The target is a receptor-like protein kinase from fabids, possibly just one domain of it.

Target sequence: MKFYSFIFLRFLCSVVCTHTEVYSLSFDGVTLLSLQEHWDSVPPSISTSWNHSDSTPCSWVGIGCDKNSHNVLSLNLSGYGISGQIGPEIGHLKRLQTLDLSSNSFFGSLPQELSNCSLLESLTLDYNTLSGEIPRNLAEFKDFKLV

Starting binder, a 79-residue minibinder: MLTEEIEKKLKELARKFVKEINEGISPNSKKFQAKVGRFLYENLPDIDFNLDKDYDNMDELHQRFLELLEKFLEEKKKQ

This is the structural model for those sequences.
């Protein structure tokens, strides 16, 4: 079945149907929204861009996706002045290849669930106030930057 | 393509979510969607399935979970 057919049917149902739809956002999208809930301070450029009414997070500030599957491949929010903690839900971004949260005010420990991102190629977390132990598999990661 | 065992567990989780969710939170809200993401993270370790190599199952699980939420939220409103 073609992807267009599924999206088109959902659109028509939303226009014609009187049913209450729960929401249309993808799993990676709701995962990102759950990560944002751990953040105490987020600039408006991010919070307005991360629109829960979208079907995918692929147009959101800082988000890069696979063009075919629309899975999240990169999360780059360096230098946005974000404060808070990196939530364990990060481990559900199974296709994540690049994570750059450098130059923010993230605190607390790195979640062990970062090791669940088995495709991660680049991890940049420097210039934050993170603490605690480095998850075991991440310590062996070749392109890993933590100050 | 979900197994009967996974389907049964998803029903249990959807009923738990509906029971626990604050009635003041709209299903079409950002907060509701963030709570679904967190809830699935907290409860997925209780599901016996091979997720390590098949990320497409996560989208299928999520979509089925939403279908069950819609059903159980409607049932709750009628009571």
């Amino acid at each position: 079945m073609k992807f267009y057919s599924f999206i088109f049917l959902r659109f028509l149902c939303s226009v014609v149907c009187t049913h209450t739809e729960v929401y249309s956002l993808s799993f990676d999208g709701v995962t990102l929204l759950s990560l944002q809930e751990h953040w105490d301070s987020v600039p408006p450029s991010i919070s307005t861009s991360w629109n829960h009414s979208d079907s995918t997070p692929c147009s959101w500030v800082g988000i890069g996706c696979d063009k075919n599957s629309h899975n999240v491949l990169s999360l780059n929010l360096s230098g946005y002045g974000i404060s808070g903690q990196i939530g364990p839900e990060i481990g559900h971004l199974k296709r994540l290849q690049t994570l750059d949260l450098s130059s923010n005010s993230f605190f607390g420990s790195l979640p062990q669930e970062l090791s669940n991102c088995s495709l991660l190629e680049s991890l940049t977390l420097d210039y934050n106030t993170l603490s605690g132990e480095i998850p075991r598999n991440l310590a062996e990661f070749k392109d890993f930057k933590l100050v | 393509m979900l197994t009967e065992e996974i389907e049964k567990k998803l029903k249990e989780l959807a009923r738990k979510f509906v029971k626990e969710i604050n009635e003041g939170i709209s299903p079409n809200s950002k907060k509701f969607q963030a709570k679904v993401g967190r809830f699935l993270y907290e409860n997925l370790p209780d599901i016996d399935f091979n997720l390590d190599k098949d990320y497409d199952n996560m989208d299928e699980l999520h979509q089925r979970f939403l279908e069950l939420l819609e059903k159980f939220l409607e049932e709750k409103k009628k009571q």

All structures here are computed, and the effect of each substitution is inferred from those predictions rather than measured.

## Variant 1: A34I + M58P

In the starting design, our first baseline, binder A34 rests against target L33 and E37, and binder M58 against target F27. What A34I + M58P does, basically, is leave predicted binding about as it was. I34 adds target S34, while P58 keeps F27 and reaches target K94. Small losses elsewhere may offset these gains, and neither substitution is kept.

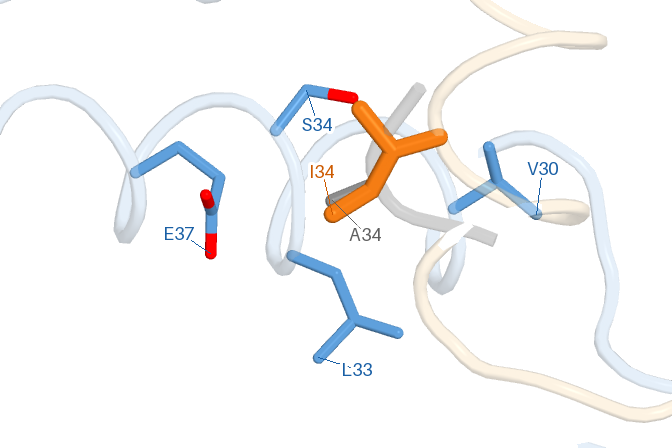
A34I beside target V30, L33, S34 and E37, with the old side chain gray, the new one orange and the target's residues blue. Each close-up shows one of several predicted models, with close polar atoms joined by dashes; the text goes by what most predictions agree on, which may be fewer bonds.

## Variant 2: M1G + Y41F + K78A

Binder M1 and K78 have no steady target contact, but Y41 lies against target P88, E89, H92 and E113 and hydrogen-bonds to E113. What happens to predicted binding with M1G + Y41F + K78A is that it goes down. The binder shifts, leaving F41 against target F27 and H92. Phenylalanine lacks the hydroxyl for the E113 bond, which probably helps hold the binder in register.

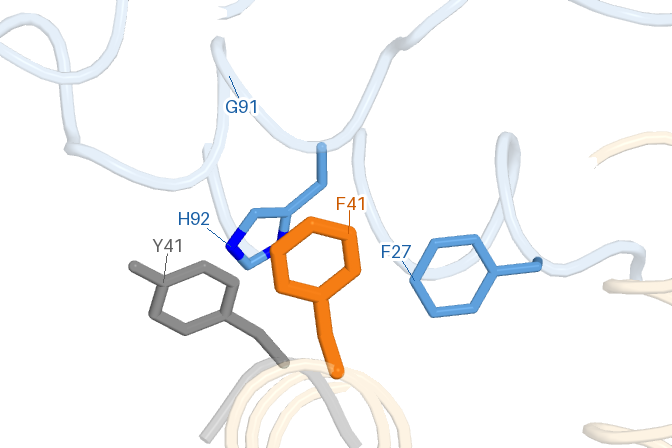
Y41F with target F27, G91 and H92, the old binder laid onto the new pose.

## Variant 3: Q33L + Y55W + H62F

Binder Q33 touches target Y23, L25 and H52, bonding to the H52 backbone, and binder Y55 touches target R95. Binder H62 contacts target Y23, S26, F27 and V30, with hydrogen bonds to Y23 and the F27 backbone. Introduce Q33L + Y55W + H62F and what you get is a decline in predicted binding. L33 adds target V30 and L33, and W55 moves to target F27 and K94. Neither new side chain at 33 or 62 can hydrogen-bond, however, and the extra packing may not repay that loss.

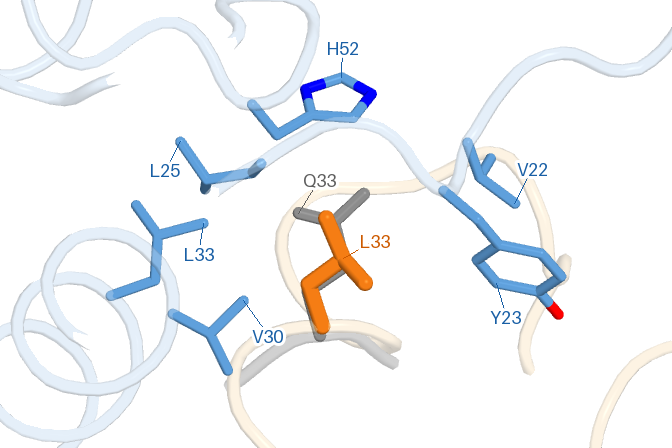
Q33L among target V22, Y23, L25, V30, L33 and H52.

## Variant 4: I21Y + Q33F + E70Q

Binder I21 has no steady contact, Q33 sits by target Y23, L25 and H52, and binder E70 is near the like charge of target E21. The predicted effect of I21Y + Q33F + E70Q on binding, judged against the baseline, is an improvement. F33 fits among target Y23, V30 and H52, while Q70 touches Y23 and bonds to the backbone of target E21 and Y23. Y21 stays off the target. An aromatic ring between rings and relief of charge repulsion are both plausible reasons, though I cannot separate them. All three substitutions enter the baseline.

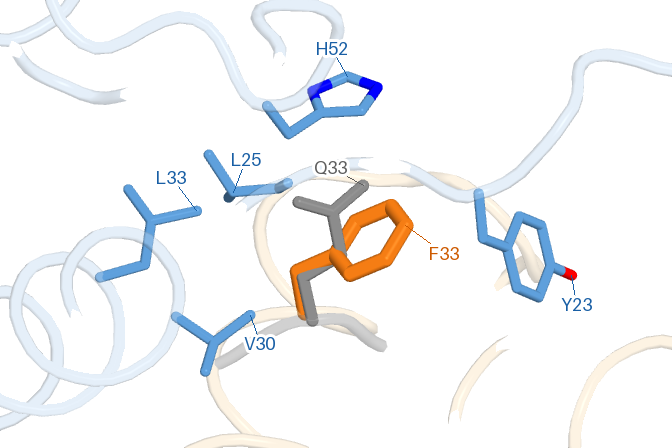
Q33F among target Y23, L25, V30, L33 and H52.

## Variant 5: K30V + L51Q + M58W

Binder K30 runs along target L33, W50 and H52, hydrogen-bonding to Q36 and the backbone of S47 and W50. Binder L51 touches target F27, H92 and K94, and M58 also meets F27. What K30V + L51Q + M58W does, basically, is reduce predicted binding sharply. No reliable arrangement of the complex emerges, so there are no new contacts to read. Losing the lysine's bonds while disturbing the packing around F27 could explain it.

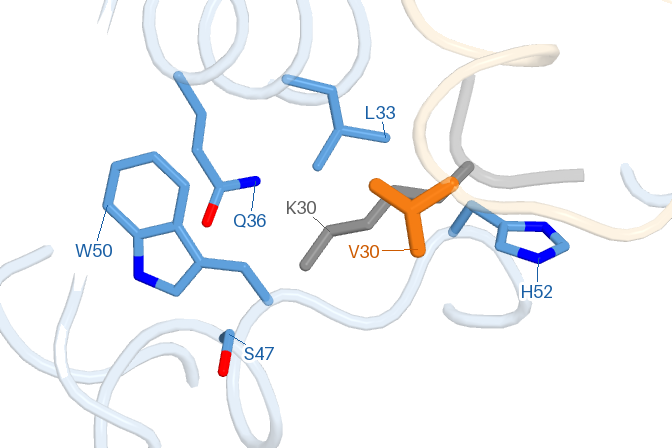
K30V with target L33, Q36, S47, W50 and H52.

## Variant 6: K30I + D56S

Binder K30 supplies those same hydrogen bonds, and binder D56 forms a salt bridge with target R95. What happens to modelled binding with K30I + D56S is that it falls. I30 still touches target L33 and H52, but the bonds to Q36, S47 and W50 are gone, and S56 loses hold of the target. A branched hydrocarbon can apparently replace some of lysine's packing but not its amino group, and the lost bridge may add to the cost.

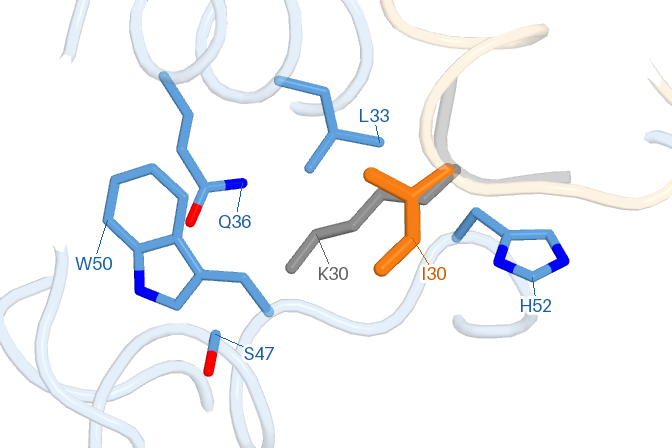
K30I with target L33, Q36, S47, W50 and H52.

## Variant 7: Y41H + Y55E

Binder Y41 bonds to target E113, while Y55 now spreads over target F27, N71, K94 and R95 and bonds to D28. Introduce Y41H + Y55E and what you get is weaker predicted binding. H41 keeps target P88, E89 and H92 and bonds to H92, but no longer reaches E113. E55 makes no steady contact despite the positive charges nearby, and binder L51 loses its packing. Tyrosine's combination of ring and long reach seems useful at one or both positions.

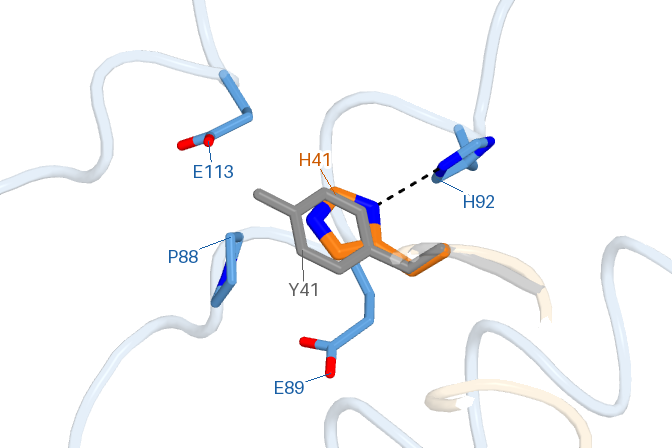
Y41H beside target P88, E89, H92 and E113.

## Variant 8: F33H + G37S

Binder F33 nestles among target Y23, V30 and H52, and G37 only grazes target V30, T31, S34 and E89. The predicted effect of F33H + G37S on binding, relative to the baseline, is a large reduction. H33 retains only H52, S37 presses on V30, and binder K30 loses its bond to target Q36. Histidine may be too polar for this patch, and serine may take up room the helix needs for a close approach.

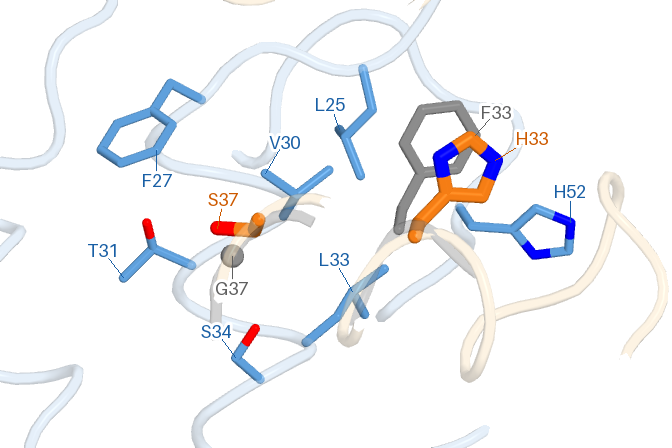
F33H + G37S with target L25, F27, V30, T31, L33, S34 and H52.

## Variant 9: G37Y + L40H + Y55T

Binder G37 skims the target surface, L40 leans on target F27, and Y55 spans target F27 to R95. What G37Y + L40H + Y55T does, basically, is cut predicted binding severely. Y37 reaches target F27, V30, T31, S34, E89 and H92, bonding to H92. But H40 loses steady contact, T55 scarcely meets the target, and binder K30 again lets go of target Q36. The new ring may act as a wedge, just as F27 is deprived of its partners.

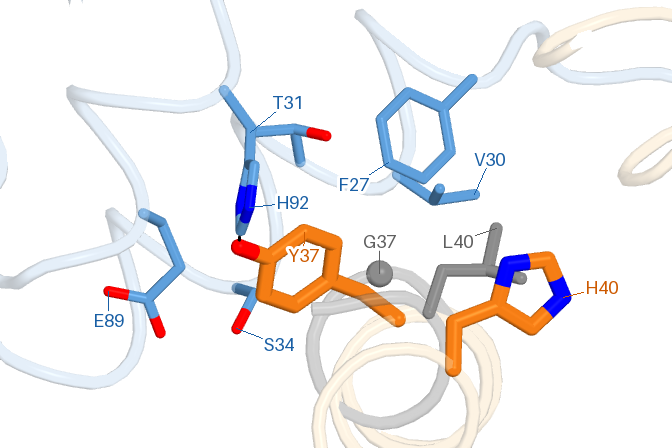
G37Y + L40H with target F27, V30, T31, S34, E89 and H92.

## Variant 10: R38A + L40V

Binder R38 lies along target E89 in a salt bridge, and L40 touches target F27. What happens to predicted binding with R38A + L40V is that it drops steeply. A38 only brushes target S34 and E89. V40 still meets F27, but binder L44 and L51 come away from it. The missing bridge and a loosened hydrophobic cluster are both likely contributors.

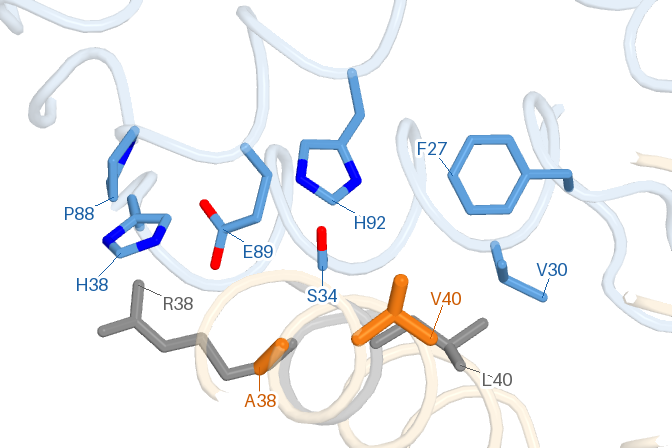
R38A + L40V with target F27, V30, S34, H38, P88, E89 and H92.

## Variant 11: I47F + H62N

Binder I47 has no steady target contact. H62 now bonds to the backbone of target L25 and touches target S26, F27 and V30. Introduce I47F + H62N and what you get is an improvement in predicted binding. N62 keeps the L25 bond and the F27 contact, F47 stays off the target, and binder Y55 gains packing on target D28 and a bond to N71. The substituted residues' own contacts don't explain the gain, so a subtle settling of the binder may be responsible. Both substitutions join the baseline.

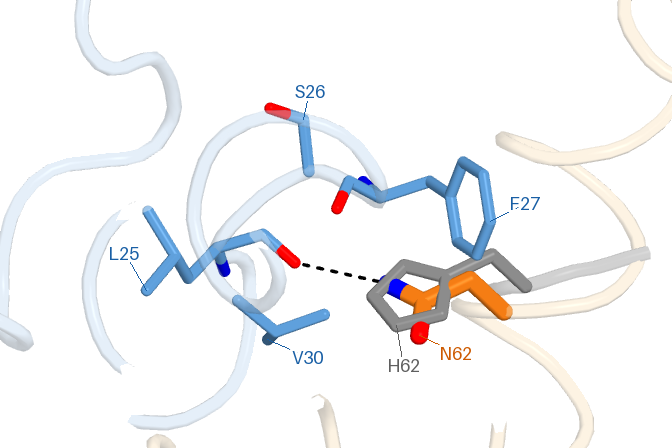
H62N beside target L25, S26, F27 and V30.

## Variant 12: G37A + L40A

Binder G37 lies lightly over target V30, T31, S34 and E89, and L40 meets target F27. The expected effect of G37A + L40A on binding, compared with the baseline, is a large reduction. The prediction finds no dependable pose. Even a methyl group may crowd position 37, although removing most of the leucine could be enough by itself.

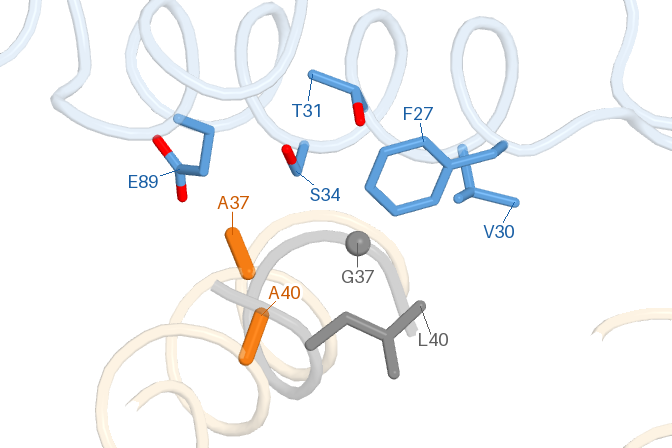
G37A + L40A laid onto the earlier design's pose, with target F27, V30, T31, S34 and E89.

## Variant 13: G37E + R38K + N62D

Binder G37 sits close to target E89, R38 pairs with that glutamate, and N62 bonds to the target L25 backbone. What G37E + R38K + N62D does, basically, is weaken predicted binding drastically. Again the binder has no convincing placement. I suspect that E37 brings both bulk and a like charge toward E89, while aspartate at 62 cannot donate a hydrogen bond as asparagine can.

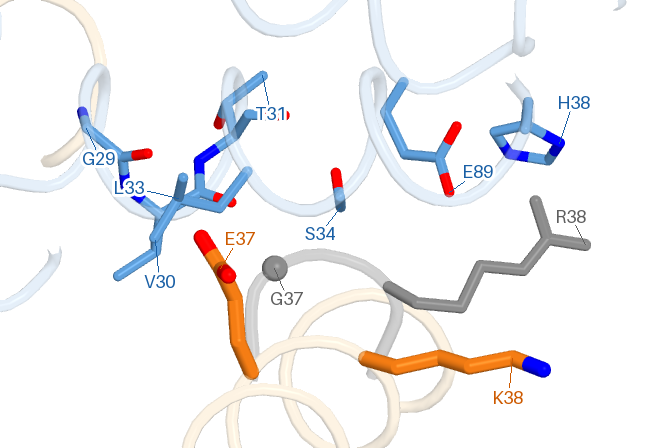
G37E + R38K laid onto the earlier design's pose, with target G29, V30, T31, L33, S34, H38 and E89.

## Variant 14: M58V + N62V

Binder M58 and N62 both touch target F27, with N62 also bonded to the target L25 backbone. What happens to predicted binding with M58V + N62V is that it goes down. Both valines still meet F27, but the L25 bond disappears, as does the bond from binder Y55 to target N71. Position 62 seems to need a polar group as well as packing, though V58 may share the blame.

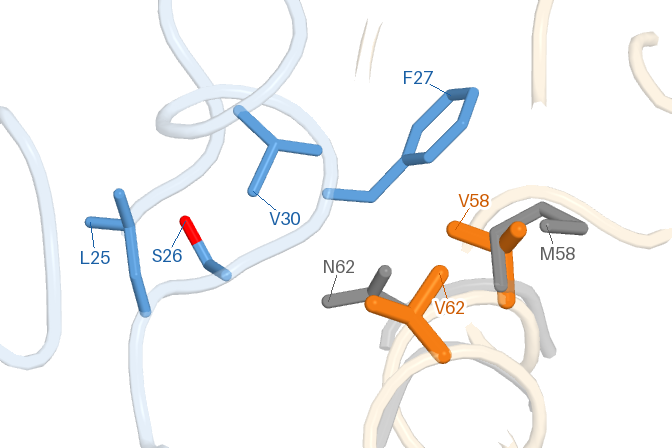
M58V + N62V beside target L25, S26, F27 and V30.

## Variant 15: N62H + L73I

Binder N62 holds the target L25 backbone and touches F27, while binder L73 has no steady contact. Introduce N62H + L73I and what you get is no real shift in predicted binding, so the baseline stays. H62 keeps the L25 bond and regains target S26 and V30. Either hydrogen-bonding side chain seems to serve, which hints that I47F mattered in variant 11, although L73I clouds the comparison.

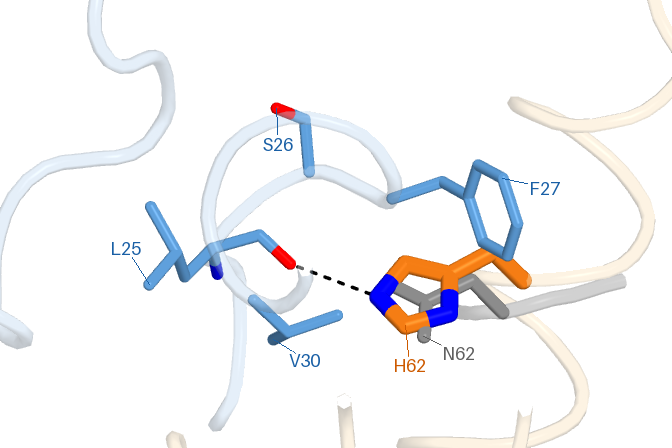
N62H beside target L25, S26, F27 and V30.

## Variant 16: L51D + Y55D

Binder L51 covers target F27, H92 and K94. Binder Y55 lies across target F27, D28, N71, K94 and R95, bonding to D28 and N71. The predicted effect of L51D + Y55D on binding, set against the baseline, is a large reduction. The pose moves, D51 just grazes target R95, and D55 just grazes target S69. The salt bridges from binder D52 to target K94 and from D56 to R95 also break. Short acids probably cannot replace the packing that positions those charge pairs.

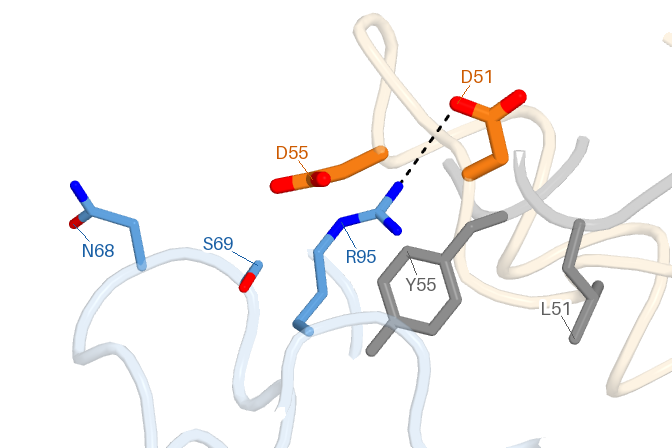
L51D + Y55D with target N68, S69 and R95, the old binder laid onto the new pose.

## The final design and the target's preferences

The best design is variant 11, carrying I21Y + Q33F + I47F + H62N + E70Q. It has a confidently modelled interface and is predicted to bind far better than the start.

Final sequence: MLTEEIEKKLKELARKFVKEYNEGISPNSKKFFAKVGRFLYENLPDFDFNLDKDYDNMDELNQRFLELLQKFLEEKKKQ

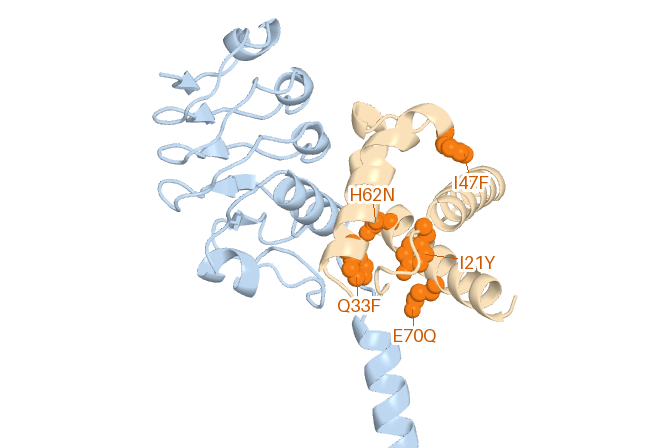
The whole final complex, with the target pale blue, the binder pale orange and the side chains that differ from the start as orange spheres.

Since substitutions always came in groups, the preference at any single position is an inference. The predictions favor a hydrophobic cluster around target F27, built from binder L40, L44, L51, Y55 and M58, and a phenylalanine at binder 33 among target Y23, L25, V30 and H52. Binder 37 looks best left as glycine, since every variant that gave it a side chain fared far worse.

Around that core, they favor polar side chains with the reach to meet specific partners: binder K30 for target Q36 and the S47 and W50 backbone, Y41 for target E113, Y55 for target D28 and N71, and asparagine or histidine at 62 for the target L25 backbone. Binder R38, D52 and D56 complement target E89, K94 and R95, respectively, and a neutral residue at 70 avoids repelling target E21.

The predictions argue against shrinking binder L40, putting acids in place of L51 or Y55, and trading the hydrogen bonds at 30, 41 or 62 for hydrophobic contact alone.